# A minibinder against a Nocardioides helix-turn-helix protein

The target's chain ends in a phenylalanine, an aromatic ring that the starting binder surrounds with side chains from two helices. The target is a helix-turn-helix domain-containing protein from Nocardioides, possibly just one domain of it, and the binder has 86 residues. All structures and binding effects described here come from computation, and none has been measured.

Target sequence: MPADSFDPDVKEAARARLRARAEETRRKASPELTARQVAGLLGCPVSRVIDWAGSEALYAFASEEGLRFPEWQFPDGQRVPYLDLVLPSFGAATRHPYTVEGFLADVPHEELDDLTAVQWLIRGGHPEPVVQLAMSVARGF

Starting binder: SSYSGLSAEEILKKIKKELEELREKLKEEGYSEKEIDKKVDEKKIEIAKEVGPVELDKLFNYVEKNGLKLKYKYFLLFLQFYILEK

Predicted starting complex, target first:
């Protein structure tokens, strides 16, 4: 079938496939917590959670209903350390919540002894290899 | 769009070339790495405005079929959410 990027029916079919792909990604992604839920989980004041979001010690993104905090950051109810050193490697084009989750929480890296970055950091691994990996991926394209 | 009619491979090569050339030009002009990263991110956003749904669908199929590097998957996710959430 001849493809034509200006054909409205072809464009609509492609958009529908992209929406289905995005819905699958959303369905598989970590639950997104409110600041109050994070405070309850960590046993700290909500103001502390907001301060950590502001300093990038926690990853947060804006939604219409306020800040959201993906749950991958809280394995076993503990914060992943050193996010304030790692997150600056993600620029505006790569800071989408699913991109950040994919890189830090979902994919193991040989450079981290086949652990995900989250696993490596929570187990006491040094943050520098994670920073270098994040920079090389962001800059490699 | 400058990507219409190109294969997925051609689109990826073109984007890579554009970003590499921008980085090199900015280095020659004396910008810091932080400033270069910011300007390259701005260029990625401009690229996202030109990549349409047909082109992005081709890119996903190509990357999945060929088992390509994770960095391509992350860039395609950026394009997807830029197109769909805009």
């Amino acid at each position: 079938m001849p493809a034509d990027s200006f054909d409205p029916d072809v464009k609509e079919a492609a958009r529908a496939r992209l929406r289905a792909r995005a819905e699958e990604t959303r369905r598989k992604a970590s639950p997104e917590l409110t600041a109050r839920q994070v405070a309850g989980l960590l046993g700290c004041p909500v103001s502390r959670v907001i301060d950590w979001a502001g300093s990038e010690a926690l990853y947060a993104f804006a939604s219409e209903e306020g800040l959201r905090f993906p749950e991958w950051q809280f394995p076993d109810g503990q914060r992943v350390p050193y996010l304030d050193l790692v997150l600056p490697s993600f620029g505006a084009a790569t800071r989408h919540p699913y991109t950040v989750e994919g890189f830090l929480a979902d994919v193991p890296h040989e450079e981290l002894d086949d652990l995900t970055a989250v696993q490596w950091l929570i187990r006491g691994g040094h943050p520098e290899p994670v920073v270098q990996l994040a920079m090389s991926v962001a800059r490699g394209f | 769009s400058s990507y219409s009619g190109l294969s997925a491979e051609e689109i990826l090569k073109k984007i890579k070339k554009e970003l590499e050339e921008l980085r090199e030009k900015l280095k020659e002009e004396g910008y810091s790495e932080k400033e270069i990263d910011k300007k390259v991110d701005e260029k990625k956003i401009e690229i996202a405005k030109e990549v349409g749904p047909v082109e992005l669908d081709k890119l996903f199929n190509y990357v999945e079929k060929n088992g390509l590097k994770l960095k391509y998957k992350y860039f395609l996710l950026f394009l997807q959410f830029y197109i769909l959430e805009k």

Each step edits the parent sequence, meaning the best design so far, and is judged against it. Edited positions belong to the binder, and the residues they touch belong to the target.

## The face around the target's Leu18

The first step is Q80L, in the binder's fourth helix, where Gln80 lies against Ala22 and hydrogen-bonds to the backbone of Leu18. The modelled interaction gets stronger, and the edit joins the parent sequence. Leucine gives up the hydrogen bond but touches Leu18, Arg21 and Ala22. A compact nonpolar group probably suits this patch, since even arginine offers a hydrocarbon stalk.

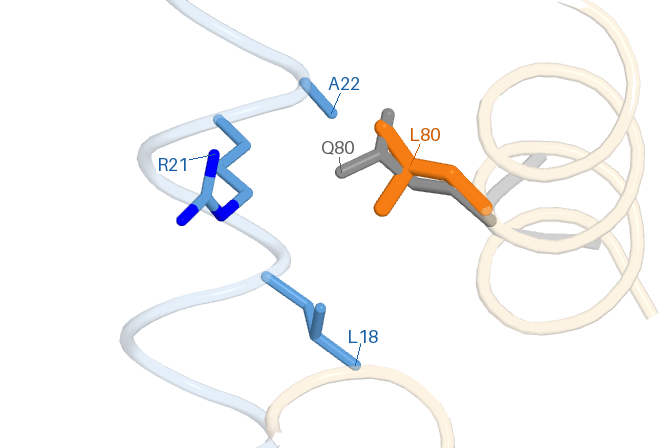
Q80L beside Leu18, Arg21 and Ala22, with the old side chain gray, the new one orange and the target's residues blue. Dashes in these pictures mark polar contacts in a single prediction; the discussion ignores those that don't recur across predictions.

E55P and D57K come together in the third helix. Glu55 hydrogen-bonds to Ser5, while Asp57 touches Ala14 and forms a salt bridge with Arg17. The pair is predicted to be damaging and is dropped. Pro55 makes no lasting contact, and Lys57 keeps only Ala14, placing a positive charge near an arginine. Either lost polar link could be responsible.

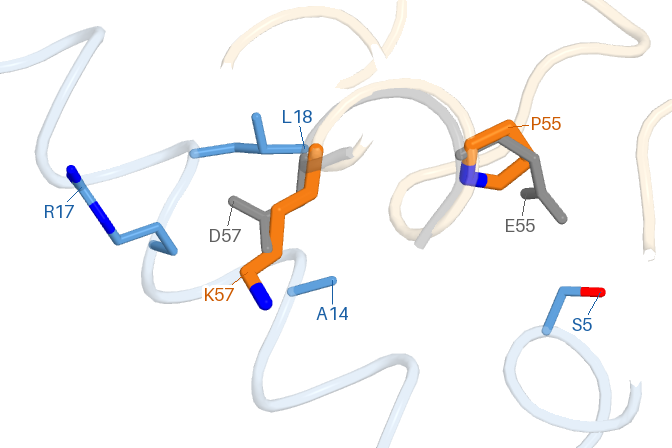
D57K and E55P, with the target's Ser5, Ala14, Arg17 and Leu18.

## The helix bearing the target's Tyr98

L77R replaces a fourth-helix leucine that only grazes Thr25 and Thr99. The edit is predicted to be tolerated, with no gain, so the parent sequence stands. Arginine reaches Thr25 and Tyr98 and hydrogen-bonds to the Tyr98 backbone. The cost of drawing a charged group out of water may offset these contacts.

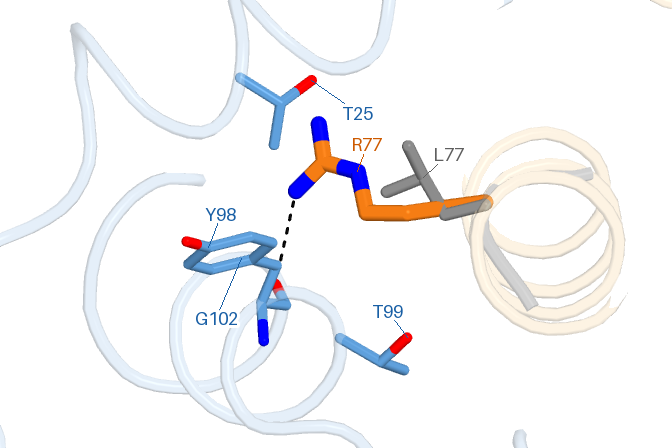
L77R amid the target's Thr25, Tyr98, Thr99 and Gly102.

The next step combines E33H and Y74V. Glu33, in the second helix, brushes Arg139. Tyr74, in the fourth, covers Thr99, Gly102, Phe103 and Val137 and hydrogen-bonds to the backbone of Gly102 and Phe103. By the model, the variant is about as likely to bind, and it is not kept. His33 remains marginal, and Val74 retains just Thr99 and Val137. The tyrosine's hydrogen bonds appear dispensable, though the binder's Leu70 may compensate by reaching Phe103.

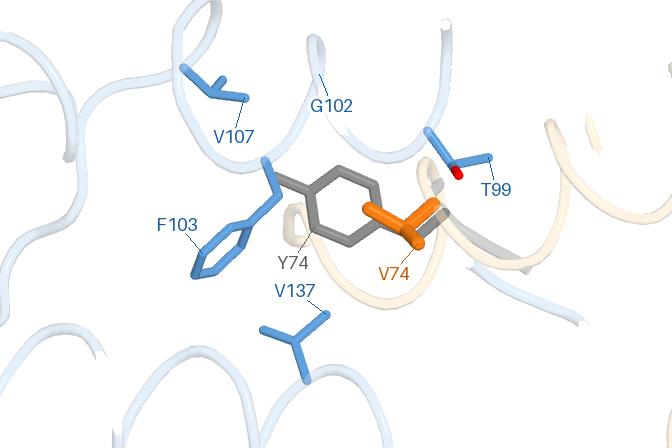
Y74V with the target's Thr99, Gly102, Phe103, Val107 and Val137.

## The start of the binder's third helix

V54I enlarges a valine that rests on Ser5, Val10 and Lys11. The modelled interaction is essentially unchanged, and valine stays. Isoleucine meets the same residues, so its extra carbon seems to find nothing useful.

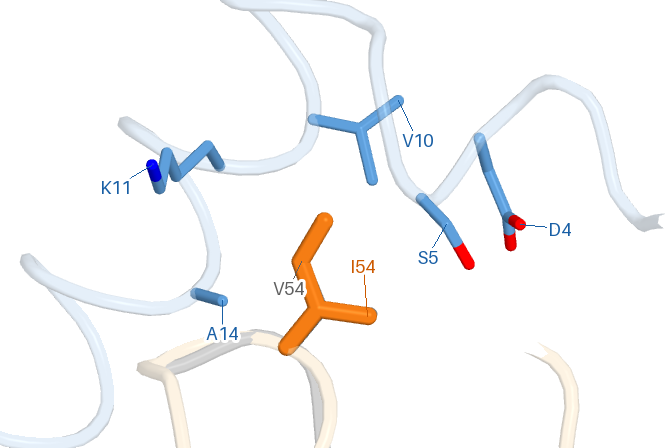
V54I near the target's Asp4, Ser5, Val10, Lys11 and Ala14.

Two positions along, L56I reshapes a side chain that leans on Leu18. This is predicted to be harmless but no improvement, and is set aside. Isoleucine still touches Leu18, suggesting that either branching pattern supplies enough nonpolar surface.

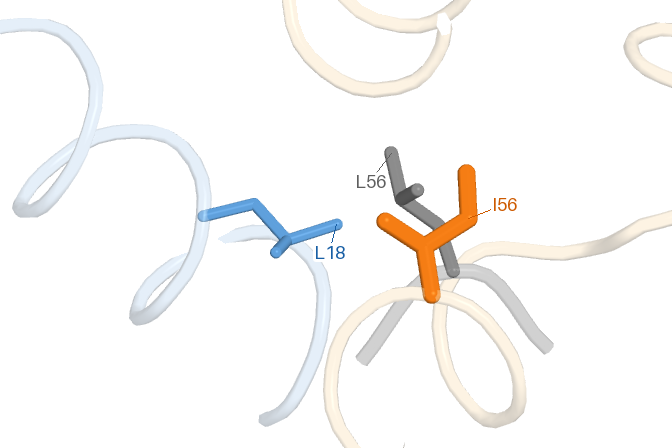
L56I next to the target's Leu18.

## The target's tail and the binder's fourth helix

K71R alters a fourth-helix lysine that, in the current parent sequence, only skims Gly140 and Phe141. The variant is neither superior nor inferior by the score, so lysine remains. Arginine settles against Gly140, but exchanging one long, positive side chain for another apparently matters little here.

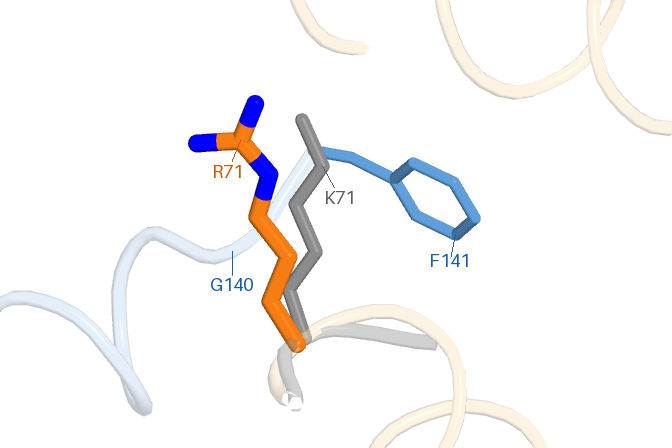
K71R alongside the target's Gly140 and Phe141.

K44E and L80R follow as a pair. Lys44, in the second helix, touches Ala93 and hydrogen-bonds to the Ala138 backbone, while Leu80 sits on Leu18, Arg21 and Ala22. The design is less likely to bind, by the model, and is discarded. The binder docks differently: Glu44 hardly reaches the target, and Arg80 instead meets His96 and hydrogen-bonds to the Ala93 backbone. Glutamate cannot donate lysine's hydrogen bond, and arginine plausibly dislikes the nonpolar patch, but the effects cannot be separated.

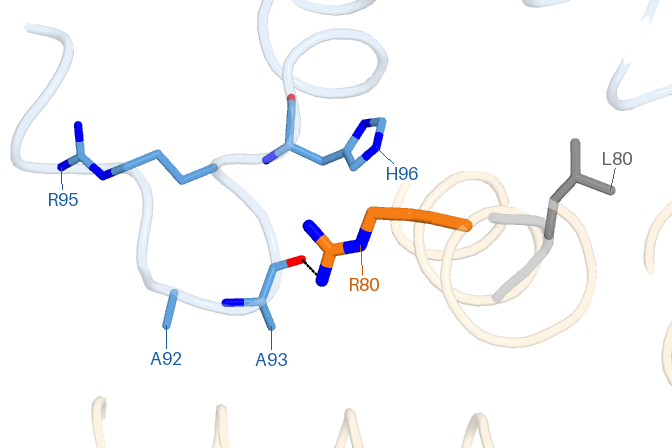
L80R with the target's Ala92, Ala93, Arg95 and His96, the old binder overlaid on the new pose.

Y74F is then paired with L77R. Tyr74 spans Thr99, Gly102, Phe103 and Val137, with its backbone hydrogen bonds, and Leu77 grazes Thr25 and Thr99. The combination is predicted to be advantageous, and both edits enter the parent sequence. Phe74 covers Thr99, Gly102 and Phe103 without hydrogen bonds, while Arg77 lies against Tyr98 and bonds to its backbone. L77R alone was neutral, so the gain may come from removing a hydroxyl that is costly to bury, or from cooperation between the edits. Y74F is never tested alone.

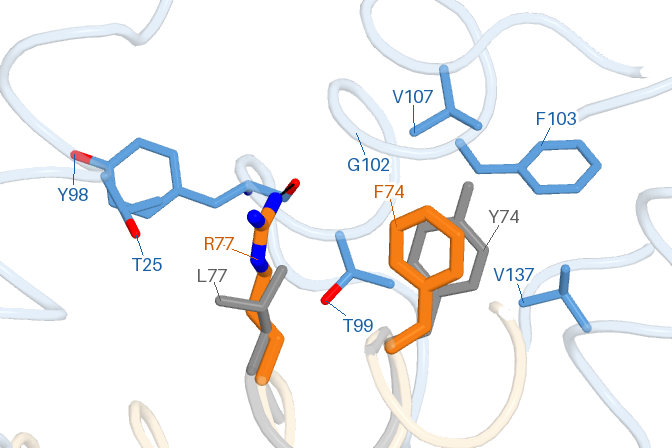
Y74F and L77R with the target's Thr25, Tyr98, Thr99, Gly102, Phe103, Val107 and Val137.

Y72I removes a ring that touches Phe141. The model finds binding about equally likely, and Tyr72 is retained. Isoleucine also touches Phe141, so nonpolar bulk seems sufficient at this position.

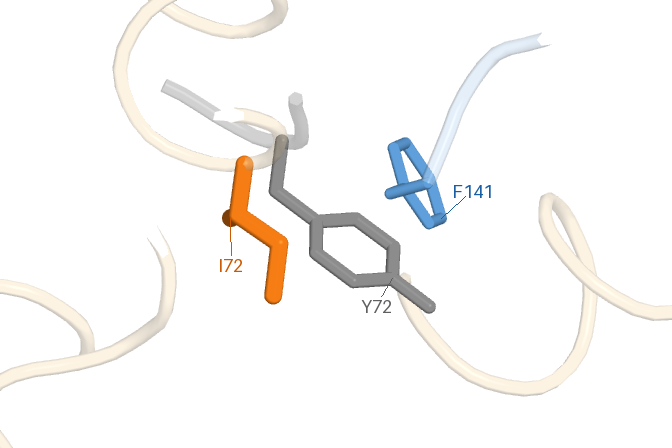
Y72I beside the target's Phe141.

## Around the target's Arg21

L80F puts a ring in place of the leucine contacting Leu18, Arg21 and Ala22. The modelled interaction gets much weaker, and the edit is rejected. Phenylalanine touches the same residues, but its binder neighbors lose contacts: Arg77 with Tyr98, Phe81 with Ala22, and Leu84 with Arg19, although Leu84 gains Leu18. The ring is probably too bulky, disturbing the fit along the helix.

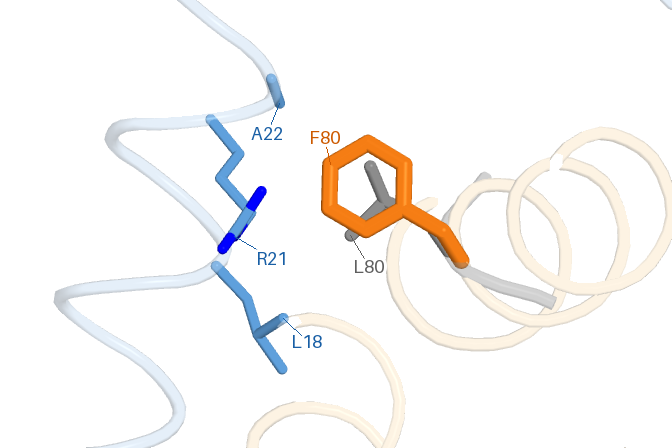
L80F against the target's Leu18, Arg21 and Ala22.

N61M changes a third-helix asparagine at the fringe of Arg21. The result is superior by the score and becomes the parent sequence. Methionine is just as peripheral, so its own contacts do not explain the gain. Elsewhere, the binder's Arg23 leaves the like-charged Arg139 and hydrogen-bonds to the Phe141 backbone, and the binder's Lys44 bonds to the Arg139 backbone. That rearrangement may contribute, as may methionine's greater preference for helices.

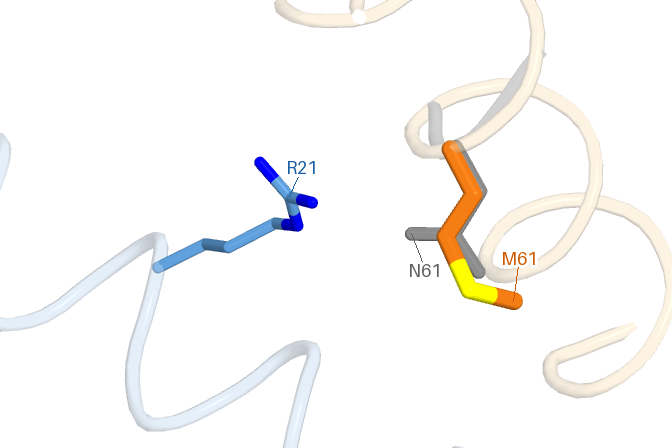
N61M near the target's Arg21.

## The binder's fourth helix and the loop before it

R77Q shortens and neutralizes the arginine that touches Tyr98 and hydrogen-bonds to its backbone. The edit is predicted to be harmful, so Arg77 stays. Glutamine preserves both interactions, leaving the loss unexplained by contacts. With Phe74 nearby in the binder, arginine's length or charge may matter.

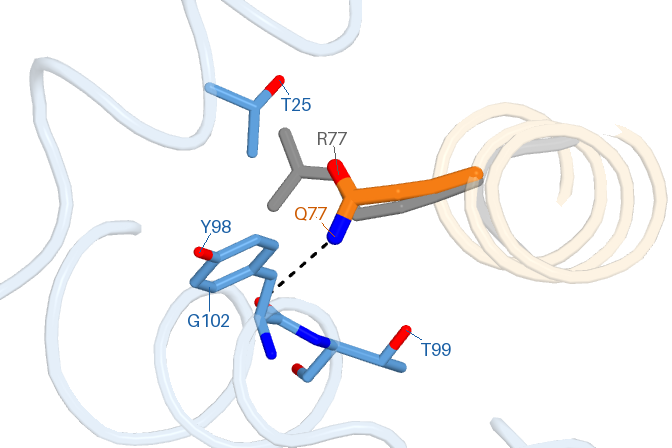
R77Q with the target's Thr25, Tyr98, Thr99 and Gly102.

M61N arrives together with L68G. Met61 brushes Arg21, and Leu68, in the loop, has no persistent partner on the target. This variant is inferior by the score and goes no further. Neither new residue gains a contact, while the binder's Arg23 returns to Arg139 and the hydrogen bonds from its Arg23 and Lys44 to the tail disappear. The reversal undoes an earlier gain, but glycine may share the blame.

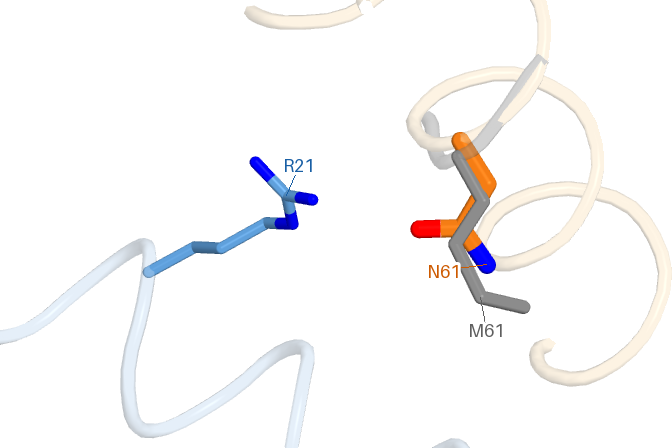
M61N beside the target's Arg21.

L68G alone removes that same loop leucine, which has no regular contact with the target. The modelled interaction weakens, and Leu68 is kept. Glycine touches nothing either, yet the same tail hydrogen bonds vanish and the like charges approach again. Leucine may support the binder's own fold, which a flexible glycine would loosen.

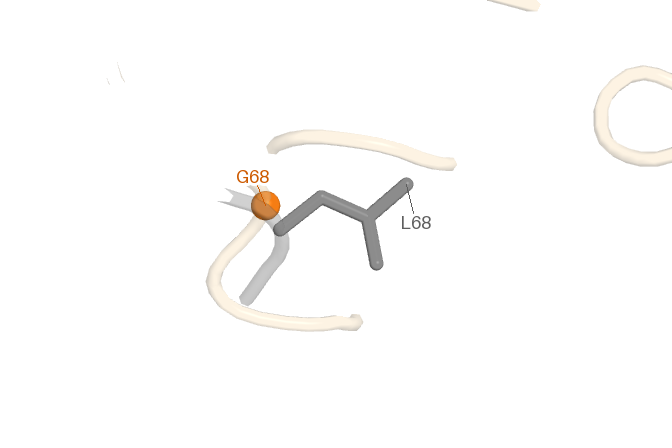
L68G, with no target residue close enough to be drawn.

## The target's terminal ring

F75Y adds a hydroxyl to a fourth-helix ring that rests on Phe141. By the model, the design is less likely to bind, and the parent sequence is unchanged. Tyrosine still touches Phe141, but the binder's Arg23 and Lys44 lose their hydrogen bonds to the tail, and its Lys71 loses Val137. The hydroxyl may fit poorly among nonpolar neighbors and displace the tail.

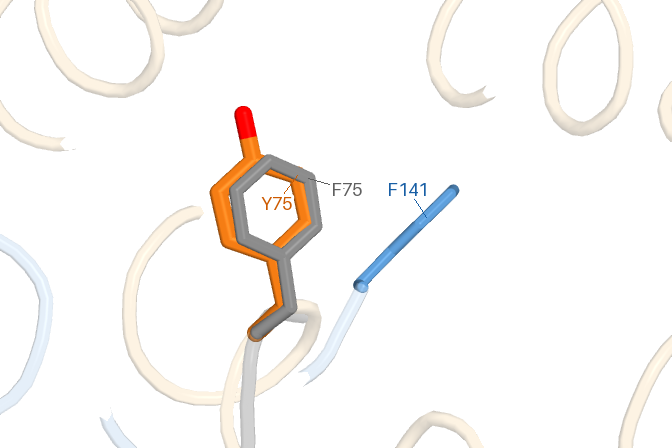
F75Y next to the target's Phe141.

## What this target wants

The best design carries N61M, Y74F, L77R and Q80L. It is far superior to the start by the score, and its interface is predicted with confidence.

Final binder: SSYSGLSAEEILKKIKKELEELREKLKEEGYSEKEIDKKVDEKKIEIAKEVGPVELDKLFMYVEKNGLKLKYKFFLRFLLFYILEK

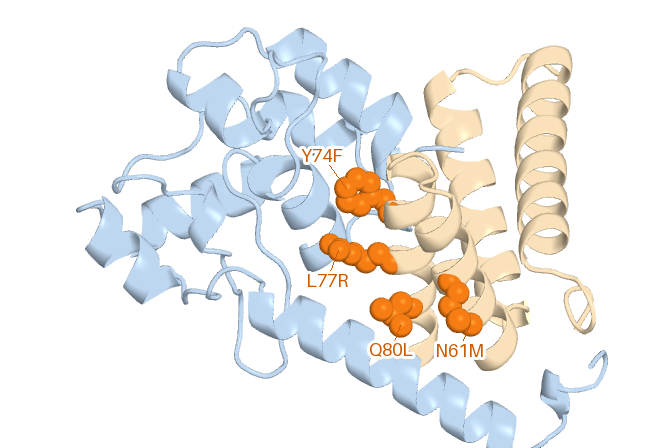
The whole final complex, with the target pale blue, the binder pale orange and side chains that differ from the start as orange spheres.

The predictions favor an interface built around the binder's fourth helix. Position 80 prefers a medium-sized nonpolar side chain, leucine, against the target's Leu18, Arg21 and Ala22. Phe74 and Arg77 do well together along the target's Tyr98 to Phe103, and position 75 prefers a plain phenylalanine against the target's Phe141. Similar nonpolar residues are interchangeable at binder positions 54, 56 and 72, while Met61 and Leu68 seem to help indirectly.

Around this core, the favored design sets the binder's Asp37, Asp57 and Glu64 opposite the target's Arg139, Arg17 and Arg21, respectively, and uses its Arg23 and Lys44 to hydrogen-bond to the tail's backbone, though none of these is tested alone. In the binder, the predictions argue above all against a bulky ring at 80, and also against tyrosine at 75, glutamine at 77 and glycine at 68. Charge reversals at 44 and 57 are suspect too, although each was tried only alongside another edit.